# Fitting a minibinder to a dihydroorotate dehydrogenase subunit

The binder covers a surface of strands, loops and short helical segments, where hydrophobic side chains lie among lysines and arginines. It belongs to the electron transfer subunit of putative dihydroorotate dehydrogenase B (NAD(+)) from Thermotoga maritima.

Target sequence: MERLLLTKKKTIRVNEDTWIVLFEERIDFSPGQFVMLETPKLVRKPFVLGYWEDHTAISVQVKGKGTKWIVEEAEKIKGHGPLGNGFEKPGKGLLIISPTCLTMAEAFRKKMNVDVLVGSRTPFQIPLDHETAVGDEEFLSKLSSTGEYDWYLVSGSRGMEKVCWEHLKGKEVYFSLEEYMGCGIGACKSCAVFTKEGVKHVCTDGPIFRGDELCWS

Starting binder, 76 residues: GETLYTVIYITKDEDGNWVVFEMMAELPSSLSDDEVIDAIKEDLKDYLSDSAEITVDKNDNVIIYDPGGDSKIGDL

Backbone model:
Amino acid sequence: MERLLLTKKKTIRVNEDTWIVLFEERIDFSPGQFVMLETPKLVRKPFVLGYWEDHTAISVQVKGKGTKWIVEEAEKIKGHGPLGNGFEKPGKGLLIISPTCLTMAEAFRKKMNVDVLVGSRTPFQIPLDHETAVGDEEFLSKLSSTGEYDWYLVSGSRGMEKVCWEHLKGKEVYFSLEEYMGCGIGACKSCAVFTKEGVKHVCTDGPIFRGDELCWS
Amino acid sequence: GETLYTVIYITKDEDGNWVVFEMMAELPSSLSDDEVIDAIKEDLKDYLSDSAEITVDKNDNVIIYDPGGDSKIGDL
């Protein structure tokens, strides 16, 4: 884990509220790792590392002042990383993701044999070479009609992840939790993620967990 | 030098489910535990309830137990 200063090179709008941010610096990371970035607040927030147009990149949903600052105002961003365990699996995988994971998907494709399904609430504003779905109905339809894969990775909203768990339980399915560094199950003062083996921390034990080790509510 | 703290915020979402947010903060190593707590309180004041319990452990974790807090900290 290293202290970082990242220089924003370019932003690319993906849809209504999500932007890909390219950095000038190259970071050595394994697929599934994330960076903690500082905004005009003391606390740092996690962003999954990836690639876009041969640059280290993140995909950012603009939700509040911090993410807005990253997209619209920042020139240099302090942070630290890479954090989390890398992810690598043999065989053919399916990534089922929100637009905030588009850059992560490129990192997976460079190292593993994967197909990608991207679900978005709003239309995409860039061309994608992945299977896409816009809106819940189209997403569920495409999720239900997927072929068989050796493994699955889900990374998106809590709602998307719950729906995917109900569809995919019994299969080898993994969930990336960096966006939600917690679960909706009752927590103690030291909890990060509840699993059947006890409490785990996303930054050291994750961010990617096997679905059958998580406690779903 | 500086110390990188893991900040663990435990609250409830709008549906009453427990949620945990894991964040980090870099602060001067010269700060006491109380000074660290004060810095984090100021930074997160818009999300903390009056009854938030904040502790610093020996592993540089800042643990915030705040069931009355604002889960919109995830939107930061």
């Amino acid at each position: 884990m290293e202290r970082l200063l990242l220089t924003k090179k370019k932003t690319i709008r993906v849809n209504e509220d999500t932007w890909i941010v390219l950095f000038e610096e190259r970071i050595d990371f394994s697929p599934g790792q994330f960076v903690m970035l500082e905004t005009p607040k003391l606390v740092r927030k996690p962003f999954v590392l990836g690639y876009w147009e041969d640059h280290t990149a993140i995909s950012v949903q603009v939700k509040g002042k911090g993410t807005k600052w990253i997209v619209e105002e920042a020139e240099k961003i302090k942070g630290h990383g890479p954090l989390g365990n890398g992810f690598e699996k043999p065989g053919k995988g399916l990534l089922i993701i929100s637009p905030t994971c588009l850059t992560m998907a490129e990192a997976f494709r460079k190292k593993m044999n994967v197909d990608v399904l991207v679900g978005s609430r709003t239309p995409f504003q860039i061309p994608l070479d992945h299977e896409t779905a816009v809106g819940d109905e189209e997403f569920l339809s495409k999720l239900s009609s997927t072929g068989e894969y050796d493994w699955y990775l889900v990374s998106g909203s809590r709602g998307m992840e719950k729906v995917c768990w109900e569809h995919l339980k019994g299969k080898e399915v993994y969930f990336s939790l960096e966006e939600y560094m917690g679960c909706g199950i009752g927590a103690c003062k030291s909890c990060a993620v509840f699993t059947k083996e006890g409490v785990k921390h996303v930054c050291t034990d994750g961010p990617i967990f096997r679905g059958d080790e998580l406690c779903w509510s | 030098g500086e110390t990188l703290y893991t900040v663990i915020y435990i609250t409830k979402d709008e549906d009453g489910n427990w949620v945990v947010f894991e964040m980090m903060a870099e602060l001067p190593s010269s700060l006491s535990d109380d000074e660290v707590i004060d810095a984090i309180k100021e930074d997160l004041k818009d999300y903390l309830s009056d009854s938030a319990e904040i502790t610093v452990d020996k592993n540089d974790n800042v643990i915030i137990y705040d069931p009355g807090g604002d889960s919109k900290i995830g939107d930061l």

The binder's second strand pairs with the backbone of target Arg44, its first helix meets target Lys41 through Val43, and its tail reaches target Lys45 and Lys63. Each candidate alters the incumbent, the best design so far. However plausible, all structures and binding effects here are computed, not measured.

## T3Y+V20M

Q: What comes of enlarging a side chain on each of the first two strands?

A: The ranking hardly moves. Binder Tyr3 finds no steady partner. In a shifted pose, Met20 trades valine's contact with target Ala192 for Phe194, and its backbone hydrogen bond moves from target Gly182 to Ile185.

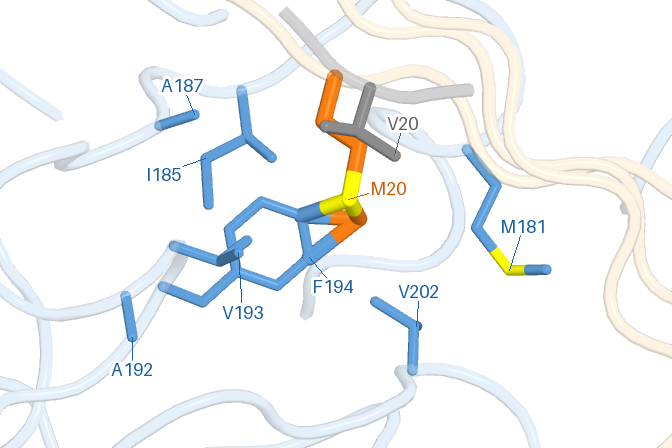
V20M, with the old side chain gray, the new one orange, and target residues including Ile185, Ala192 and Phe194 blue. Each close-up shows one of several predicted models, with close polar atoms joined by dashes; the text goes by what most predictions agree on, which may be fewer bonds.

## M23E+I40F

Q: How does a second-strand glutamate fare alongside a first-helix phenylalanine?

A: Predicted binding is similar. Binder Glu23 rests against target Val43 as methionine does, and Phe40 packs against target Leu42, which isoleucine only grazes. The pose shifts, and binder Asp13 loses its salt bridge to target Arg158.

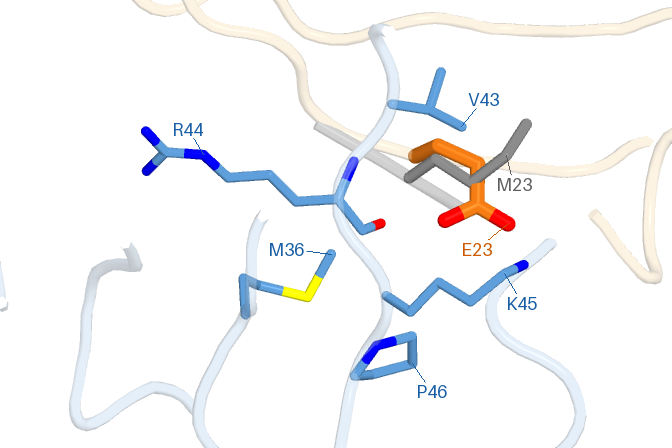
M23E beside target Val43, Arg44 and Lys45.

## N17Y

Q: What does an aromatic ring do early in the second strand?

A: The candidate ranks about level. Binder Asn17 only brushes target Arg158, and the tyrosine variant's pose is too uncertain to interpret.

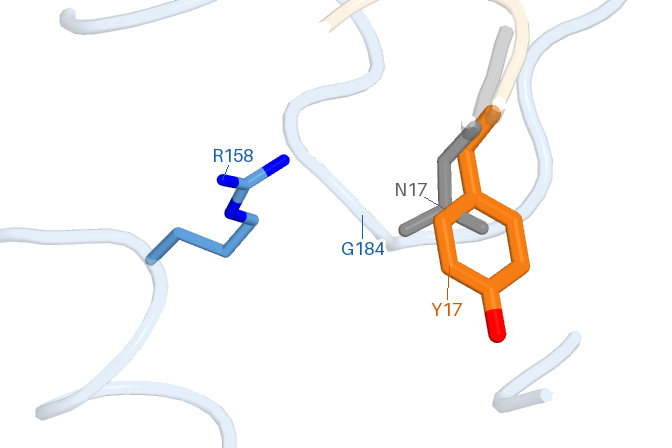
N17Y with target Arg158 and Gly184.

## F21Y+Y65F

Q: Suppose the second strand gains a hydroxyl and the fourth loses one?

A: This is predicted to impair binding. Binder Phe21 lightly touches target Met181, while Tyr65 has no lasting target contact. Without a reliable new pose, the cause stays unclear, and neither change can be singled out.

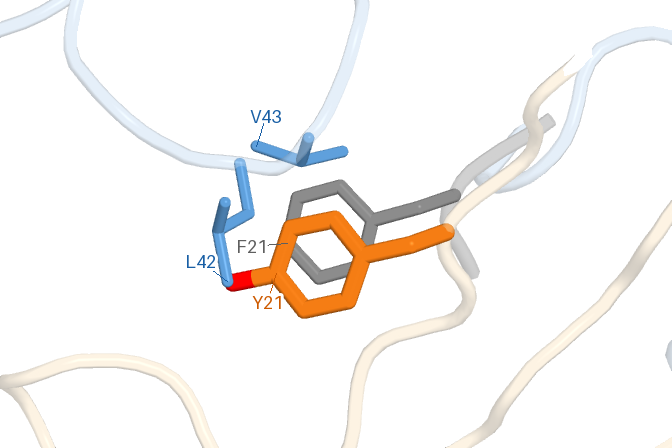
F21Y near target Leu42 and Val43, with the old binder laid onto the new pose.

## L76E

Q: How does an acidic side chain fare at the binder's C-terminus?

A: The calculation has no real preference. Leucine lies against target Lys41 and Lys45; glutamate keeps the former contact and adds a backbone hydrogen bond with target Thr67. Despite the nearby lysines, no salt bridge appears.

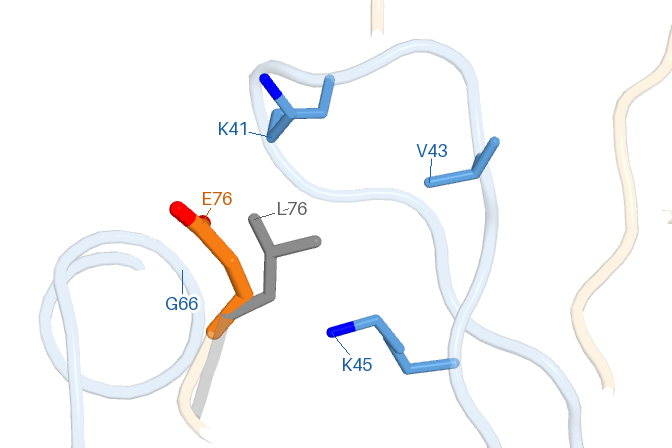
L76E among target Lys41, Lys45 and Gly66.

## L76F

Q: What about an aromatic ring there?

A: It roughly ties with the incumbent. Binder Phe76 contacts target Lys41 and Gly66 and bonds through its backbone to Gly66 and Thr67. Binder Met24 loses contact with target His80 and Leu83, perhaps offsetting those gains.

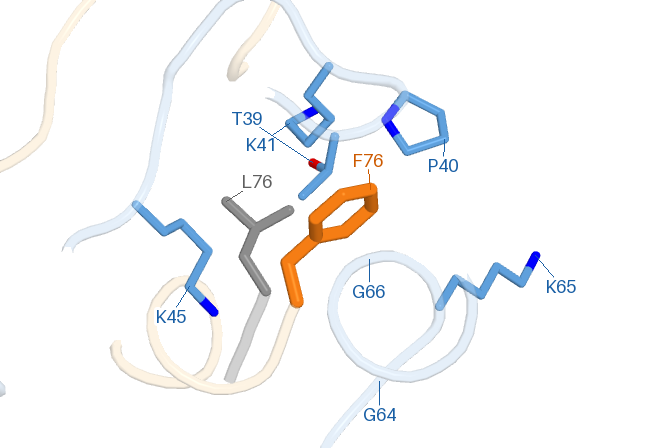
L76F beside target Lys41, Lys65 and Gly66.

## N17D+V20K

Q: What follows from placing opposite charges on the second strand?

A: The pair is slightly inferior by the score. Lysine replaces a valine that packs against target Ala192, and charge may suit that spot poorly. The new pose is unreliable, however, and binder Asp17 could also be responsible.

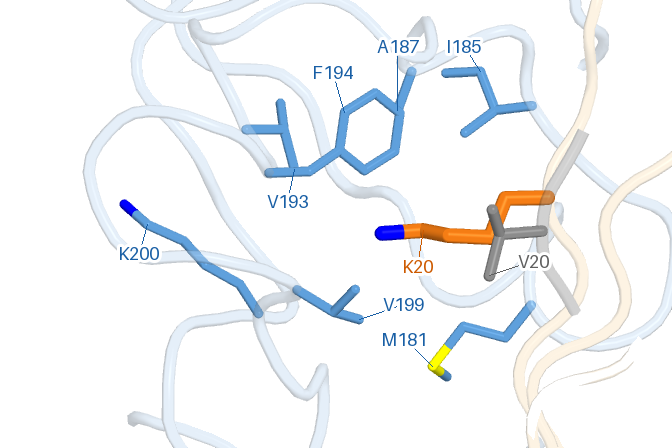
V20K with target Met181, Ile185 and Phe194.

## M24H

Q: How does histidine compare with methionine where the second strand pairs with the target?

A: It ranks slightly better, and this candidate replaces the starting design as incumbent. Binder His24 keeps the backbone bond to target Arg44 and the packing against Met36, His80 and Cys203. It loses target Leu83 but adds a hydrogen bond to His80, which may explain the small gain.

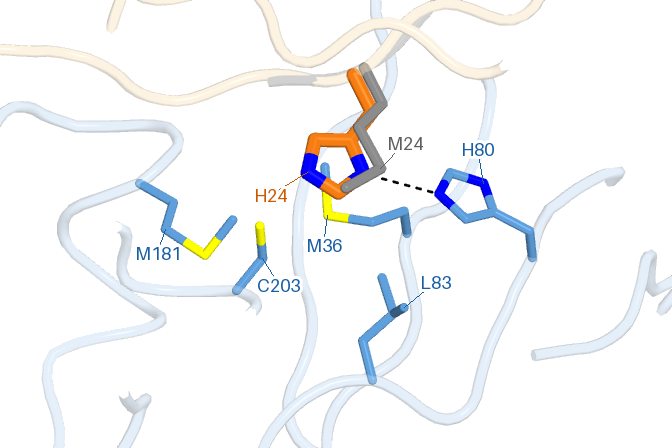
M24H among target Met36, His80, Leu83 and Cys203.

## V19M+L27M

Q: What if flexible methionines replace two branched residues on the second strand?

A: The candidate is predicted to bind worse. In the incumbent, Val19 skims target Arg158 and Ala187, and Leu27 sits against target Leu42. Disturbing that leucine pair could be costly, but no dependable pose confirms it or separates the changes.

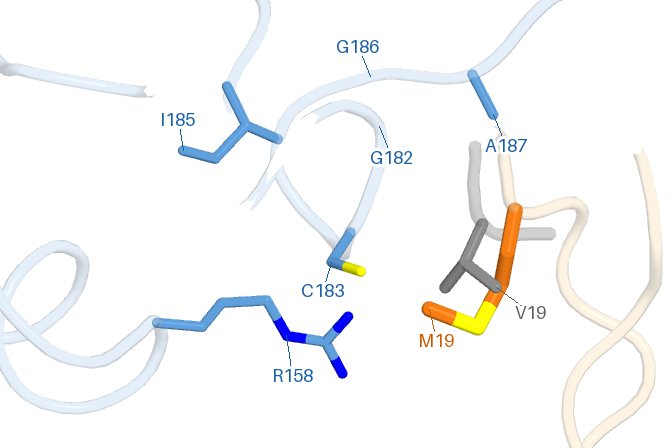
V19M near target Arg158, Ile185 and Ala187.

## N61Q

Q: Does a longer amide on the fourth strand matter?

A: The ranking is essentially unchanged. Binder Gln61 packs against and hydrogen-bonds to target His201, which asparagine scarcely reaches. Meanwhile, binder Glu22 and His24 lose their packing against target Cys203.

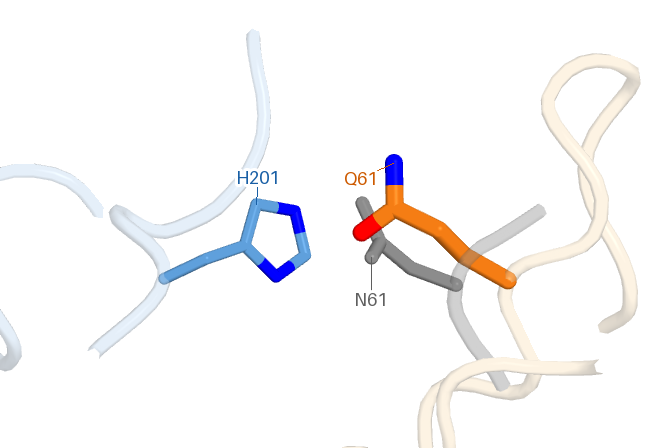
N61Q beside target His201.

## G74F

Q: What happens when a second-helix glycine gains a bulky ring?

A: Predicted binding stays about the same. Binder Phe74 retains the backbone bond to target Lys45 and adds packing against Lys45, Pro46 and Gly182. Packing against target Cys203 is lost elsewhere, possibly cancelling any benefit.

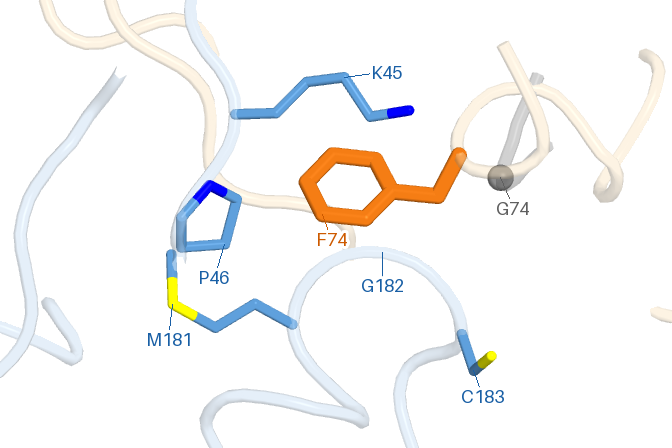
G74F with target Lys45, Pro46 and Gly182.

## V20T

Q: How does a polar residue of valine's shape fare on the second strand?

A: The calculation is nearly indifferent. In this incumbent, Val20 only grazes target Tyr180 and Ala187. Threonine meets target Cys191 and makes a backbone bond with Ile185, but binder Asp13 loses its bridge to target Arg158.

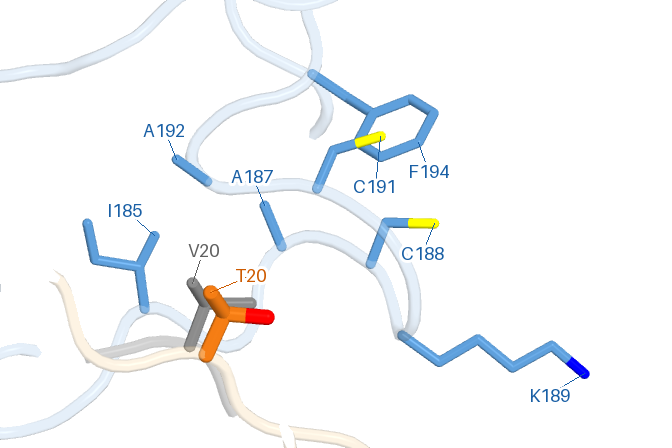
V20T among target Ile185, Ala187 and Cys191.

## L4Y+D13E

Q: What do an aromatic ring and a longer acid do on the first strand?

A: Together they are predicted to improve binding, and both enter the incumbent. Binder Tyr4 preserves leucine's packing against target Met1 and His80 and adds a hydrogen bond to Arg3. Binder Glu13 keeps the salt bridge to target Arg158, while binder Glu2 gains one to target Arg3. Adding polar bonds while retaining packing plausibly helps, though neither change is tested alone.

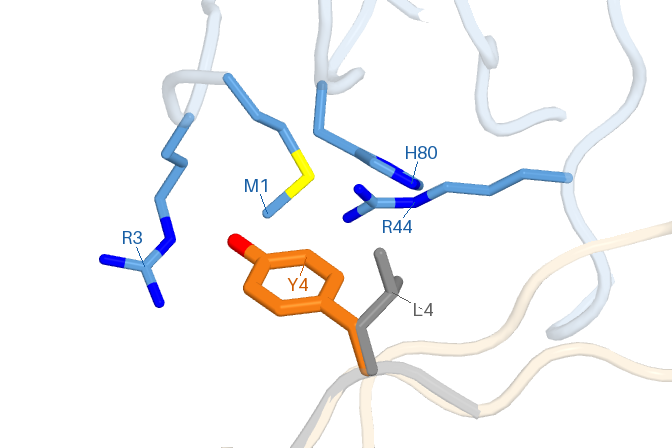
L4Y beside target Met1, Arg3 and His80.

## H24M

Q: How does the original methionine compare in this new background?

A: It is superior by the score and is carried forward. Binder Met24 keeps the packing against target Met36 and His80 and the backbone bond to Arg44, but lacks histidine's hydrogen bond to His80. The contacts do not explain the reversal. Binder Tyr4 also touches target His80, so it may alter which neighbor fits best.

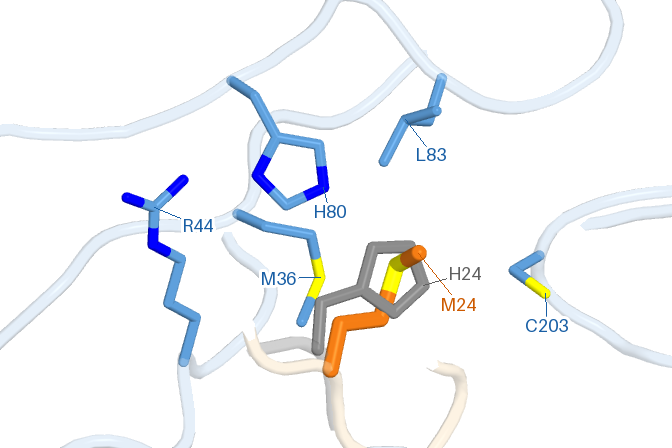
H24M among target Met36, Arg44 and His80.

## M23L

Q: What does leucine do one position earlier on the second strand?

A: It ranks about even with the incumbent. Binder Leu23 keeps methionine's contact with target Val43 and adds Lys45 and Glu179. The pose shifts, and binder Glu22 loses its hydrogen bond to the backbone of target Val202.

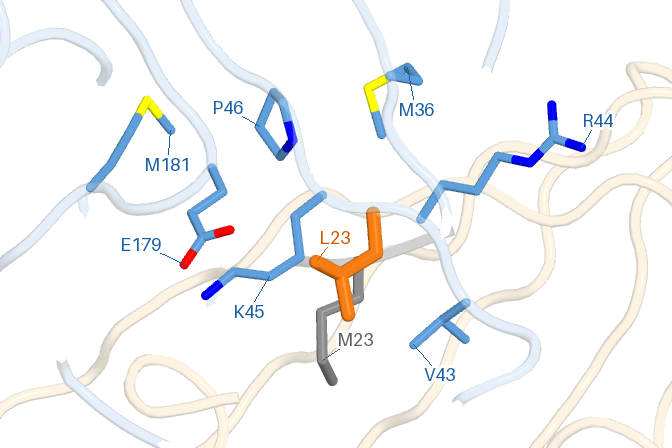
M23L with target Val43, Lys45 and Glu179.

## M23V

Q: And valine at the same position?

A: It is strongly disfavored by the calculation. Binder Val23 still touches target Val43, so the contacts offer little explanation. Since glutamate (alongside I40F) and leucine are tolerated, valine's shorter reach or its branching next to the backbone may be the problem.

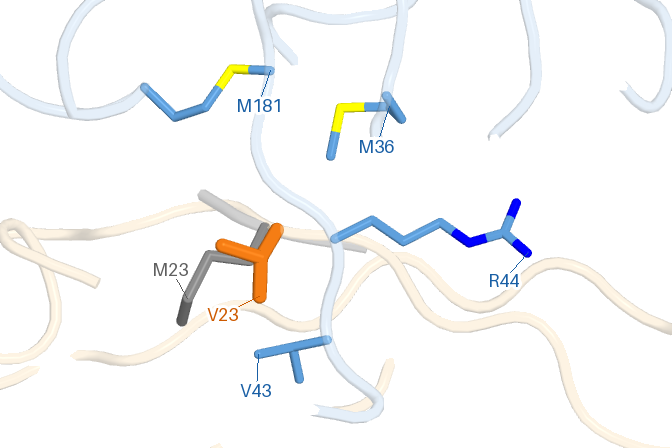
M23V near target Met36, Val43 and Arg44.

## E26G

Q: What results from removing an acidic side chain late in the second strand?

A: The candidate ranks worse. Binder Glu26 forms salt bridges with target Arg3 and Arg44, although it lies near the like-charged target Glu38. Glycine merely brushes target Leu42 and Arg44. Losing the bridges probably outweighs any relief from repulsion, and glycine may also loosen the strand.

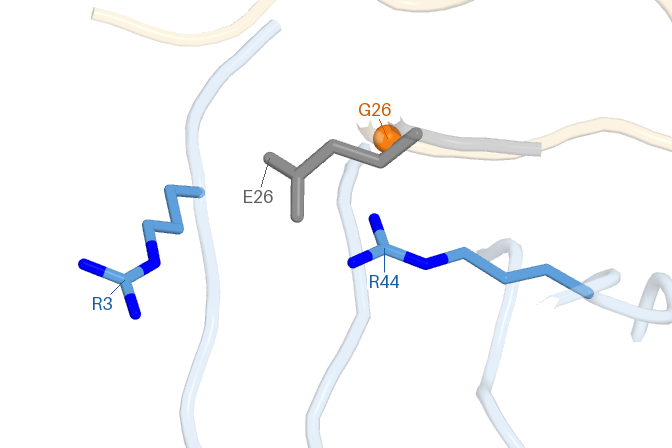
E26G with target Arg3 and Arg44.

## What this target wants from a binder

The best design overall: GETYYTVIYITKEEDGNWVVFEMMAELPSSLSDDEVIDAIKEDLKDYLSDSAEITVDKNDNVIIYDPGGDSKIGDL

With position 24 back to methionine, it differs from the start only by L4Y+D13E. It ranks far better than the start, and its interface is predicted with moderate confidence. The new bonds from binder Tyr4 and Glu2 to target Arg3 are not evident in the final model, so their role is uncertain.

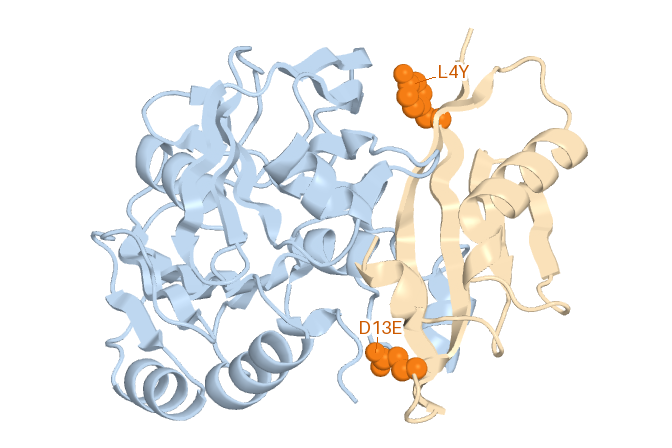
The whole final complex, target pale blue and binder pale orange, with the L4Y+D13E side chains as orange spheres.

The predictions favor an interface carried by the binder's second strand, with Met24 paired to target Arg44 and packed against Met36 and His80. Binder Met23, Ala25 and Leu27 cover hydrophobic target Leu42 and Val43, helped by Asp43 and Leu44 from the binder's first helix. The predictions also favor acids facing arginines: binder Glu26 by target Arg3 and Arg44, and binder Glu13 by target Arg158, the latter combined with binder Tyr4 against target Met1 and His80.

Extra contacts at binder positions 61, 74 and 76 bring no clear predicted gain. The changes to avoid are valine at 23 above all, glycine at 26, the pairs F21Y+Y65F and V19M+L27M and, more mildly, N17D+V20K.